# Reading an antibody interface on the RelE/StbE toxin

The target is the RelE/StbE replicon stabilization toxin: MAWTVTYHPKVKEDLDSIGRAEARRILKVIEERIVNGSPDQAGKPLSGNLSGCRRIRTGANRIIYKIENEKIEVLVLAVGLRRNKLVYNAAGKRI

The starting binder is an antibody Fv: VH: EVTLKESGPALVKPTQTLTLTCTFSGFSLISGGGRIGWIRQPPGKALEWLANIHLSDNKYYNPSLKNRLTISKDTSKNQVVLTMTNMDPVDTATYYCARVMLNFFAVWGQGTMVTVSS VL: DIQMTQSPSSLSASVGDRVTITCLASEDVYFLLAWYQQKPGKAPKLLIYADFLLESGVPSRFSGSGSGTDYTLTISSLQPEDFATYYCQQVLKKPFTFGGGTKVEIK

Computed backbone of the complex, before any changes:
């Protein structure tokens, strides 16, 4: 099953803040692990205020996403560093 | 290195079915890494997206052409095939296949010119 | 369908000029937009994807920017090899539509 990926509007700012080389790498990870992969299996389920979300770990960065069941869609909520819960707090504000 | 090459007839008569083959190298549809798209360009005009195919055999068509297009893959030959029915002179164009990344067309074939005339 | 309107349809410029090409979408496309360069008789070549990311091997004089419905390709100092037709494309919604093109000619 192929998955359609959409992005929260603030994800562009996330990609900009991690630098262009890393943003490029992150988009390739999304292509490989989500679009071409099994996003319902690939990431780790999250809990608490992010229940229903999953995350993919790559290098120092995290990709937080949610599966939209009826549309076979993935919404990427946030991209960023794990440090000081930055990416998880950003994702929490965007739910 | 990713390369793609289109092949098929240069001339097709109106109402006939066009069959185009995209042969690619540098990646495999089997190993989970590939999507291929087809785009056409009438002489002197803008580009028009036709269809994409994913490794999982998911297929996406331009809605305006959906009932005329069929896209398929042969992973053992590294080939993607586009079939377009009921050809008309307005379908005269250069047809390209391309490697897709996040629906962008990252690497293009050289294109093949298809003329539809009596 | 999302309509992509490019302006200008053509322009004349000299080597060394700063060139700006715009692309207007009929609805928000966020950052899901690409720019392609096409020379006569050749296939298009991806320059910029996701609005602001340069494809590998593309000179740094090319840049993309924009948000919402308004996007811009800038060539900071036009070179002889940059005379071509440029297309934008949105990839938010099917069909993935292209702009009508902007032809950049030598003055």
């Amino acid at each position: 099953m192929a998955w359609t990926v959409t992005y929260h509007p603030k994800v562009k700012e996330d990609l900009d803040s991690i630098g262009r080389a890393e943003a490029r790498r992150i988009l390739k990870v999304i292509e490989e692990r989500i679009v071409n992969g099994s996003p319902d299996q690939a990431g780790k389920p999250l809990s608490g205020n992010l229940s229903g979300c999953r995350r993919i770990r790559t290098g120092a960065n995290r990709i937080i996403y949610k599966i939209e069941n009826e549309k076979i869609e993935v919404l990427v909520l946030a991209v960023g560093l794990r440090r000081n819960k930055l990416v998880y707090n950003a994702a929490g504000k965007r739910i | 290195e990713v390369t793609l090459k289109e092949s098929g007839p240069a001339l097709v008569k109106p109402t006939q079915t066009l069959t185009l083959t995209c042969t690619f190298s540098g990646f495999s549809l089997i190993s989970g890494g590939g999507r291929i798209g087809w785009i056409r360009q009438p002489p002197g005009k803008a580009l028009e997206w036709l269809a994409n195919i994913h490794l999982s055999d998911n297929k996406y068509y331009n809605p305006s052409l959906k009932n005329r297009l069929t896209i398929s893959k042969d992973t053992s030959k590294n080939q993607v095939v586009l079939t377009m029915t009921n050809m008309d002179p307005v379908d005269t164009a250069t047809y390209y296949c391309a490697r897709v990344m996040l629906n962008f067309f990252a690497v293009w074939g050289q294109g093949t010119m298809v003329t539809v005339s009596s | 369908d999302i309509q992509m309107t490019q302006s200008p349809s053509s322009l004349s410029a000299s080597v060394g000029d700063r060139v700006t090409i715009t692309c207007l979408a009929s609805e928000d496309v966020y950052f899901l937009l690409a720019w392609y360069q096409q020379k006569p008789g050749k296939a298009p070549k991806l320059l910029i994807y996701a609005d602001f990311l340069l494809e590998s091997g593309v000179p740094s004089r090319f840049s993309g920017s924009g948000s919402g419905t308004d996007y811009t390709l800038t060539i900071s100092s036009l070179q002889p090899e940059d005379f071509a037709t440029y297309y934008c494309q949105q990839v938010l919604k099917k069909p993935f539509t292209f702009g009508g093109g902007t032809k950049v000619e030598i003055k």

Residues are numbered sequentially along each chain; binder residues carry VH or VL, and all others belong to the target. The site is mostly helical. VL covers strand residue Tyr7 and the surface from Lys12 to Arg24, while VH meets Leu27, Glu31, Val35 and the target's N-terminus.

All structures and binding outcomes here are computed predictions, not measurements. Each design is made from the best so far, the incumbent, and compared with it.

## The VL loops and the N-terminus

Do VL F31Y and VL D51E together loosen the hold on the target? Yes, the predicted hold is far weaker. VL Phe31 lies against Tyr7, Lys12 and Leu15, and VL Asp51 forms a salt bridge with Lys12. The variant cannot be placed reliably, and either the added hydroxyl or the longer acid could be responsible.

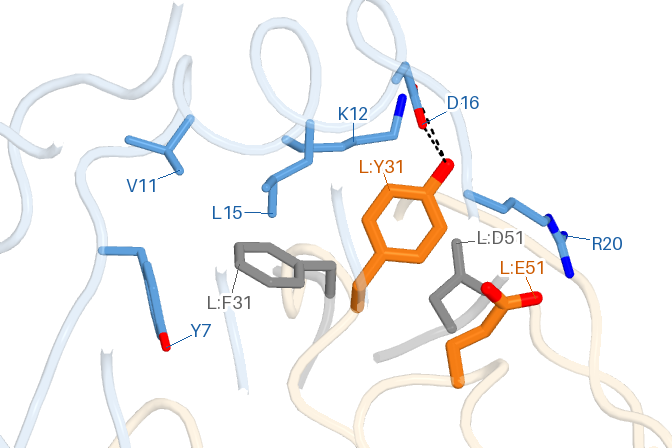
VL F31Y and VL D51E, old side chains gray and new ones orange, with target Tyr7, Lys12, Leu15 and Asp16 in blue. Each close-up shows one of several predicted models, with close polar atoms joined by dashes; some don't hold up in repeat predictions, and the text doesn't count them.

Would VL Y30V bind better or worse than the incumbent? Worse, the prediction says. VL Tyr30 rests on Pro9, but the valine design has no dependable structure, so contacts cannot tell us why it suffers.

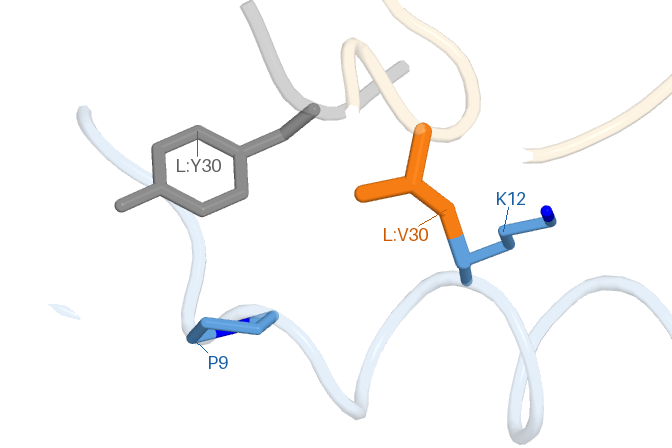
VL Y30V beside Pro9 and Lys12.

True or false: VH N58S with VL E55Q changes predicted binding very little. True. VH residue 58 loses its hydrogen bond to the Ala2 backbone, and VL residue 55 its faint touch on Arg24. Elsewhere, VL Leu54 loses a backbone hydrogen bond to Arg24 while VH Tyr60 gains a hydrogen bond to Asn36. Neither edit is kept.

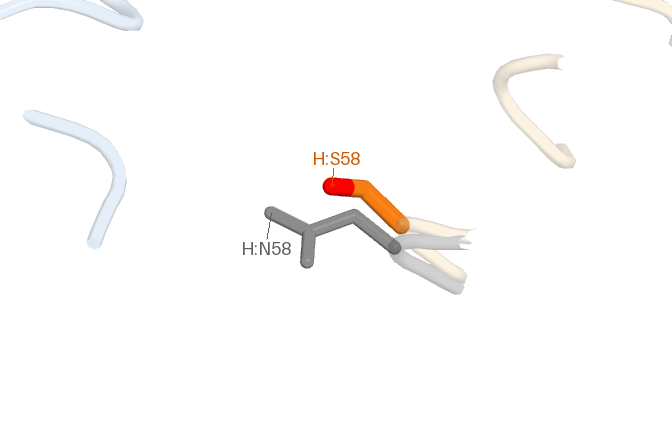
VH N58S, with the old binder laid onto the new pose and no target residue near enough to draw.

## The surfaces around Tyr7 and Leu27

Does pairing VH L102Y with VL L53Q weaken the hold? Yes, modelled binding falls sharply. VH Leu102 sits against Leu27 and Glu31, and VL Leu53 against Arg20 and Ala23. A bulky ring might crowd the first patch, or a polar amide might suit the second poorly, but no trustworthy pose emerges to settle it.

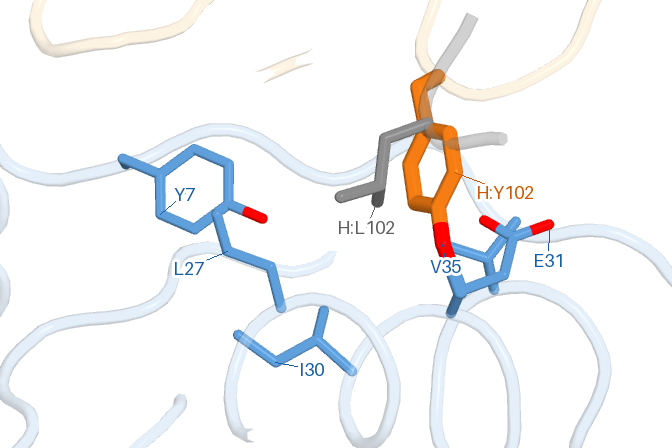
VH L102Y among Tyr7, Leu27, Ile30, Glu31 and Val35.

Would VH H54Y with VL F31Q bind better or worse? Far worse, by prediction, and with no clear placement. The edits change both the histidine touching Ala2 and the ring spanning Tyr7, Lys12 and Leu15, so this design cannot apportion the blame.

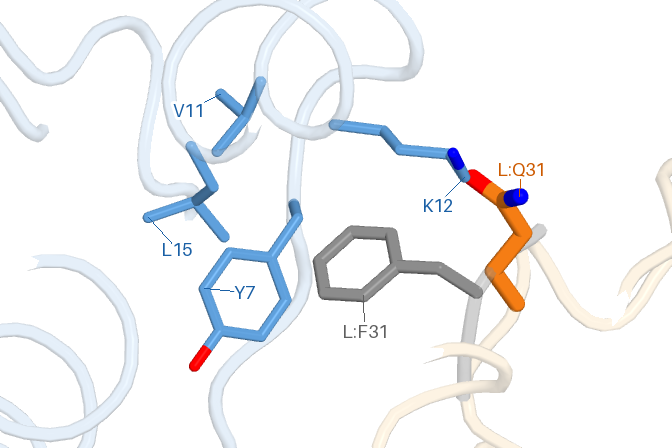
VL F31Q beside Tyr7, Val11, Lys12 and Leu15.

True or false: VH G33D with VL F31R makes little difference. False; computed binding deteriorates greatly, and the pose is uncertain. VH Gly33 only grazes Asn36. Arginine at VL 31 would put positive charge beside Lys12 in place of a nonpolar ring, a plausible penalty, though the glycine edit may contribute.

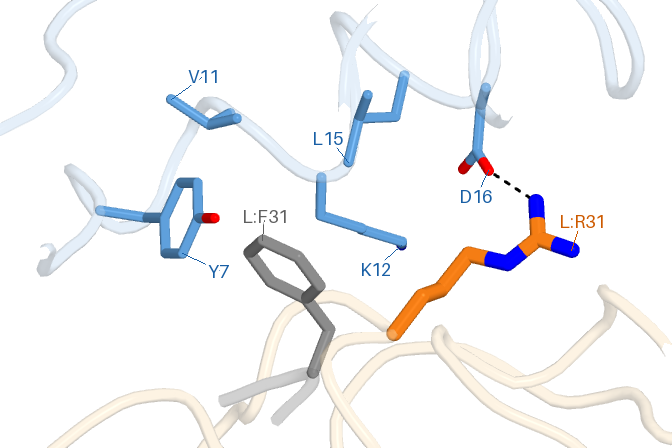
VL F31R near Tyr7, Lys12, Leu15 and Asp16.

## CDR-H3 and CDR-L1

Do VH G32I and VH M101H reduce the hold? Yes, the predicted hold is reduced. VH Gly32 has no lasting target contact, whereas VH Met101 leans on Glu31. Histidine may pack less well, or isoleucine may restrict a loop that needs glycine; without a reliable pose, both remain guesses.

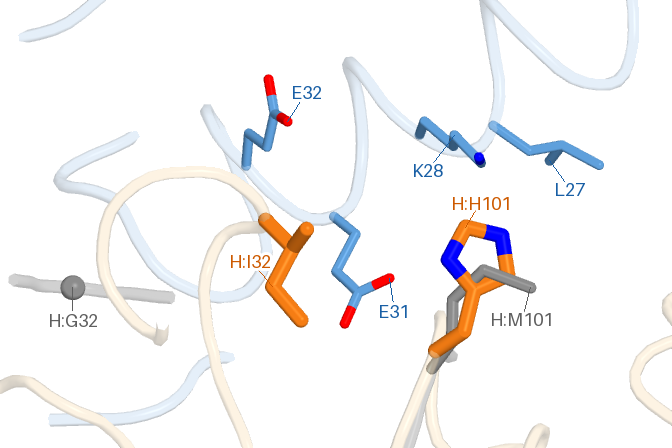
VH M101H and VH G32I with Leu27, Lys28, Glu31 and Glu32.

Would VH M101F alone bind better or worse? Better, the prediction says, and it becomes the incumbent. Where methionine meets only Glu31, phenylalanine also reaches Leu27 and Lys28. Even charged residues have nonpolar stems, and covering them with a broad ring apparently outweighs a lost hydrogen bond between VL Tyr49 and Arg24.

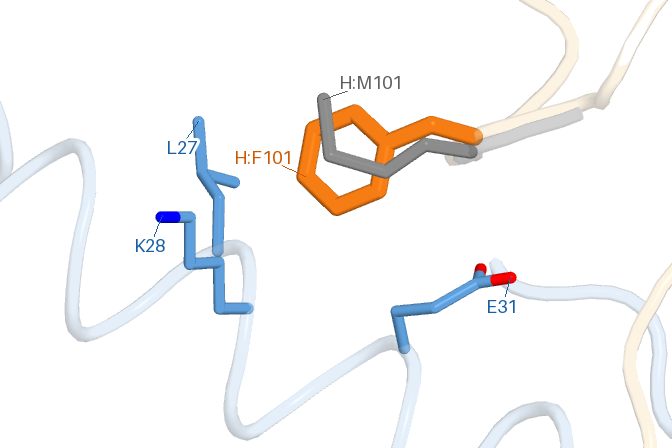
VH M101F beside Leu27, Lys28 and Glu31.

True or false: VH G33P with VH F101H leaves binding much as it is. False; predicted binding is far poorer, with no credible pose. Histidine is smaller and more polar than the phenylalanine covering Leu27, Lys28 and Glu31. Both designs with histidine here lose ground, but each also replaces a CDR-H1 glycine, so the cause stays open.

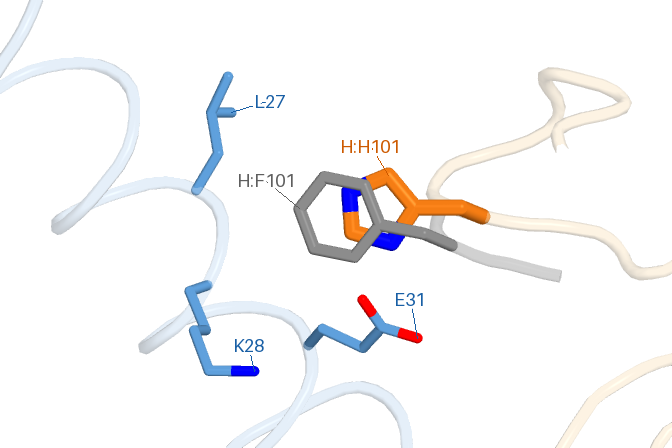
VH F101H beside Leu27, Lys28 and Glu31.

Do VH V100Y and VH L102I loosen the hold? No, the modelled hold is about the same, and the incumbent stays. Either residue at VH 100 merely brushes Glu31, and isoleucine preserves leucine's packing and backbone hydrogen bond to Glu31. The pose shifts, however: VH Arg35 gains a salt bridge to Glu32 but nears the like-charged Lys28, and VH Phe101 leaves Leu27 and Glu31. Gains and losses may cancel.

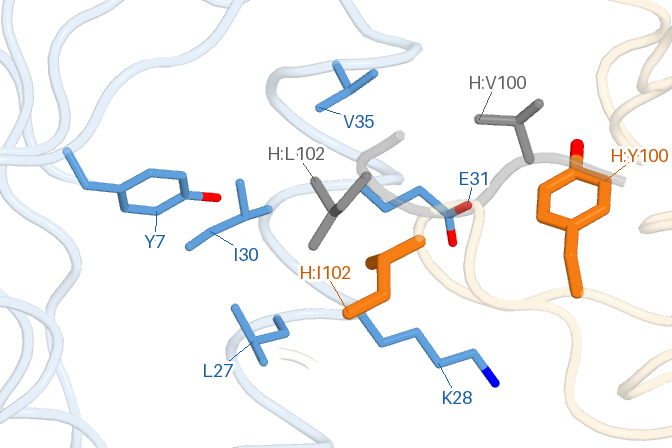
VH L102I and VH V100Y with Leu27, Lys28, Ile30 and Glu31.

Would VL F31Q by itself bind better or worse than the incumbent? Far worse, by prediction, with no settled pose. This isolates VL Phe31. Its ring probably supplies nonpolar packing against Tyr7, Leu15 and the stem of Lys12 that a flexible amide cannot replace. The earlier tyrosine result hints that even a hydroxyl is unwelcome, though that edit had a partner.

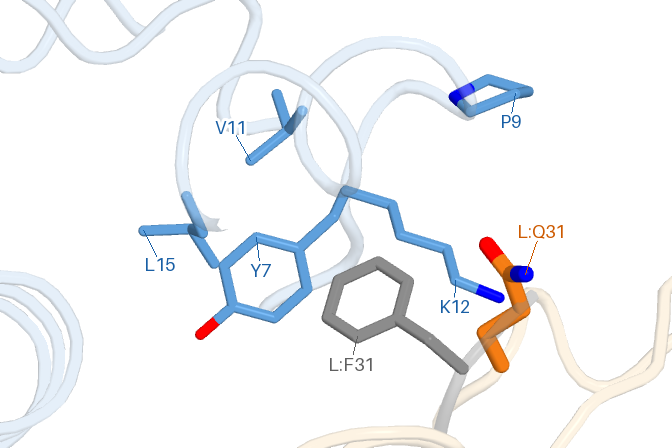
VL F31Q among Tyr7, Pro9, Val11, Lys12 and Leu15.

## CDR-H2, CDR-L2 and the edges of the site

True or false: VH N58S with VL F52Y changes binding very little. False; predicted binding improves, and both edits carry forward. VH Ser58 hydrogen-bonds to the Ala2 backbone, where the incumbent's asparagine only packs. VL Tyr52 keeps phenylalanine's packing on Lys12 and Arg20 and gains a hydrogen bond to Asp16, while giving up Leu15 packing and a backbone bond to Arg20. VL Gly66 also loses its bond to Lys12. A hydroxyl suits a carboxylate, but the credit cannot be divided.

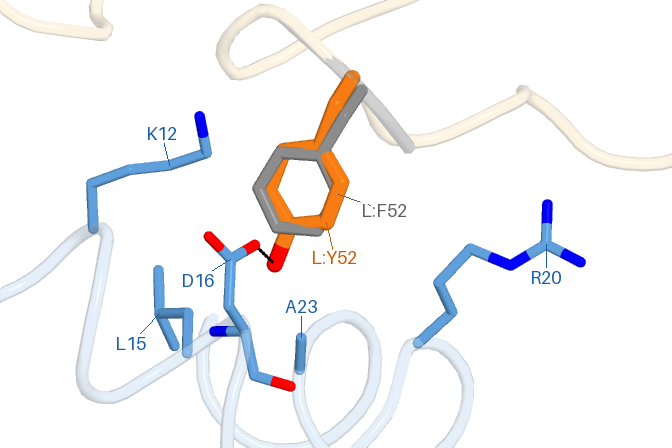
VL F52Y near Lys12, Leu15, Asp16 and Arg20.

Do VH L55Y and VL Y30G reduce the hold? No, the predicted hold becomes firmer, making this the incumbent. VH Leu55 has no stable contact, whereas tyrosine lies against Asn36 and hydrogen-bonds to its backbone. VH His54 also gains a bond to the Val35 backbone. VL Gly30 gives up Pro9 and scarcely reaches Lys12. The new VH contacts could explain the gain, although neither edit is tested alone.

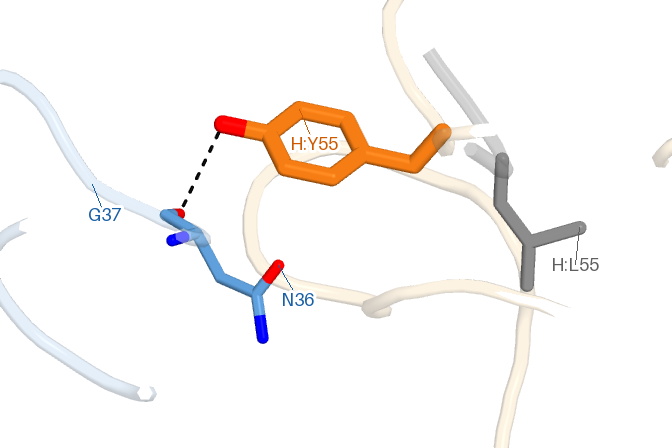
VH L55Y beside Asn36 and Gly37.

Would VH Y60S with VL D51S bind better or worse? Neither; computed binding is about the same, and the edits are dropped. The serines give up packing on Ala2 and the salt bridge to Lys12, and hydrogen bonds from VH Ser58 and VL Tyr52 disappear too. The contacts do not explain why this costs so little.

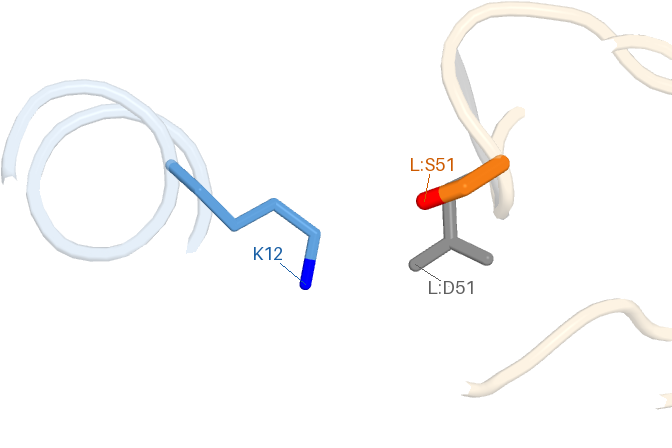
VL D51S beside Lys12.

True or false: VH S58P with VL G30N barely changes predicted binding. True, so the incumbent stands. Proline still touches Ala2 but cannot donate serine's hydrogen bond, while asparagine gains one to the Tyr7 backbone. That gain may help offset the loss, along with contacts lost at Val35 and Val11.

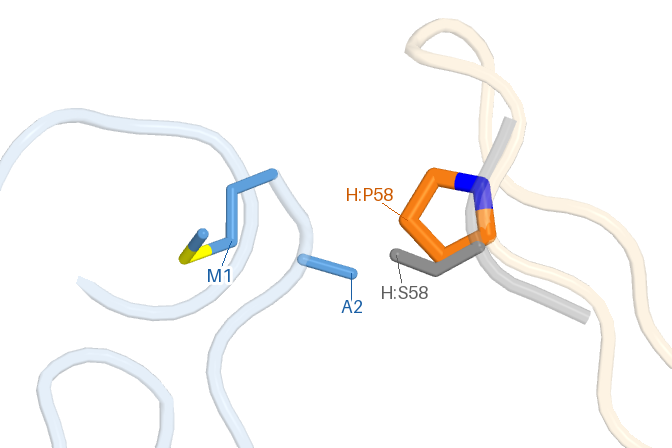
VH S58P beside Met1 and Ala2.

Does the reversion VL Y52F weaken the hold? No, the predicted hold is essentially unaffected, and tyrosine stays. Phenylalanine loses hydrogen bonds to Asp16 and the Leu15 backbone but lies against Leu15 and Arg20. The ring may therefore matter more than its hydroxyl, which cautions against crediting the earlier gain to the Asp16 bond.

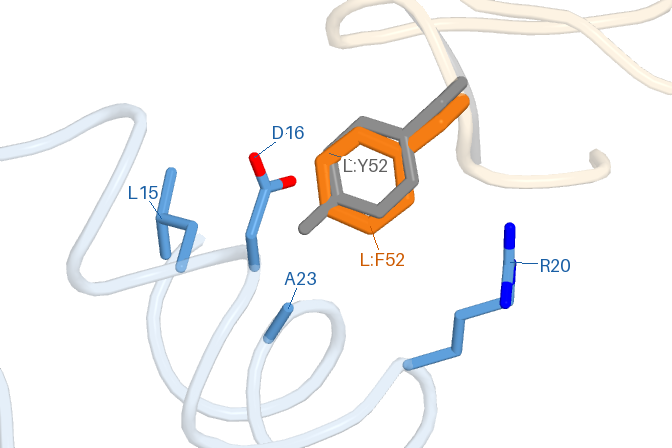
VL Y52F near Leu15, Asp16, Arg20 and Ala23.

Would VH R35N with VH Y60W bind better or worse? Neither, by prediction, and the incumbent remains. Asparagine loses arginine's salt bridge to Glu31 and only skims Val35, while tryptophan meets Ala2 as tyrosine does. Either the bridge contributes little or the larger ring compensates.

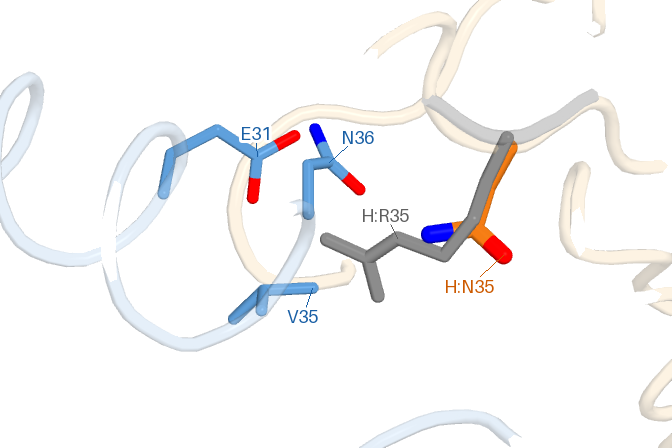
VH R35N near Glu31, Val35 and Asn36.

## The whole interface

The best design carries VH L55Y, N58S and M101F with VL Y30G and F52Y: VH: EVTLKESGPALVKPTQTLTLTCTFSGFSLISGGGRIGWIRQPPGKALEWLANIHYSDSKYYNPSLKNRLTISKDTSKNQVVLTMTNMDPVDTATYYCARVFLNFFAVWGQGTMVTVSS VL: DIQMTQSPSSLSASVGDRVTITCLASEDVGFLLAWYQQKPGKAPKLLIYADYLLESGVPSRFSGSGSGTDYTLTISSLQPEDFATYYCQQVLKKPFTFGGGTKVEIK

Its interface is modelled with confidence, and it is predicted to bind far better than the starting antibody.

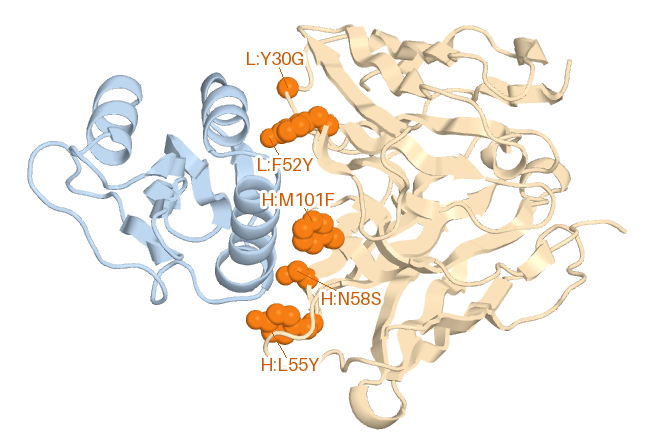
The final complex, target pale blue and binder pale orange, with side chains that differ from the start as orange spheres.

What, then, does this target want? The predictions most clearly favor two nonpolar rings: phenylalanine at VL 31 against Tyr7, Val11, Lys12 and Leu15, and phenylalanine at VH 101 across Leu27, Lys28 and Glu31. They accept leucine or isoleucine at VH 102, and tyrosine or phenylalanine at VL 52 against Arg20. On evidence from paired edits, they also favor hydrogen bonds to the target's backbone, from VH Tyr55 at Asn36 and VH Ser58 at Ala2, although the latter appears replaceable. The salt bridges to Lys12 and Glu31 can each be lost in a paired design at little predicted cost.

The predictions argue against glutamine at VL 31 and valine at VL 30, even though glycine and asparagine are tolerated at VL 30. Less certainly, because the edits came in pairs, they discourage tyrosine or arginine at VL 31, histidine at VH 101, tyrosine at VH 102, glutamine at VL 53, and replacing the glycines at VH 32 and 33.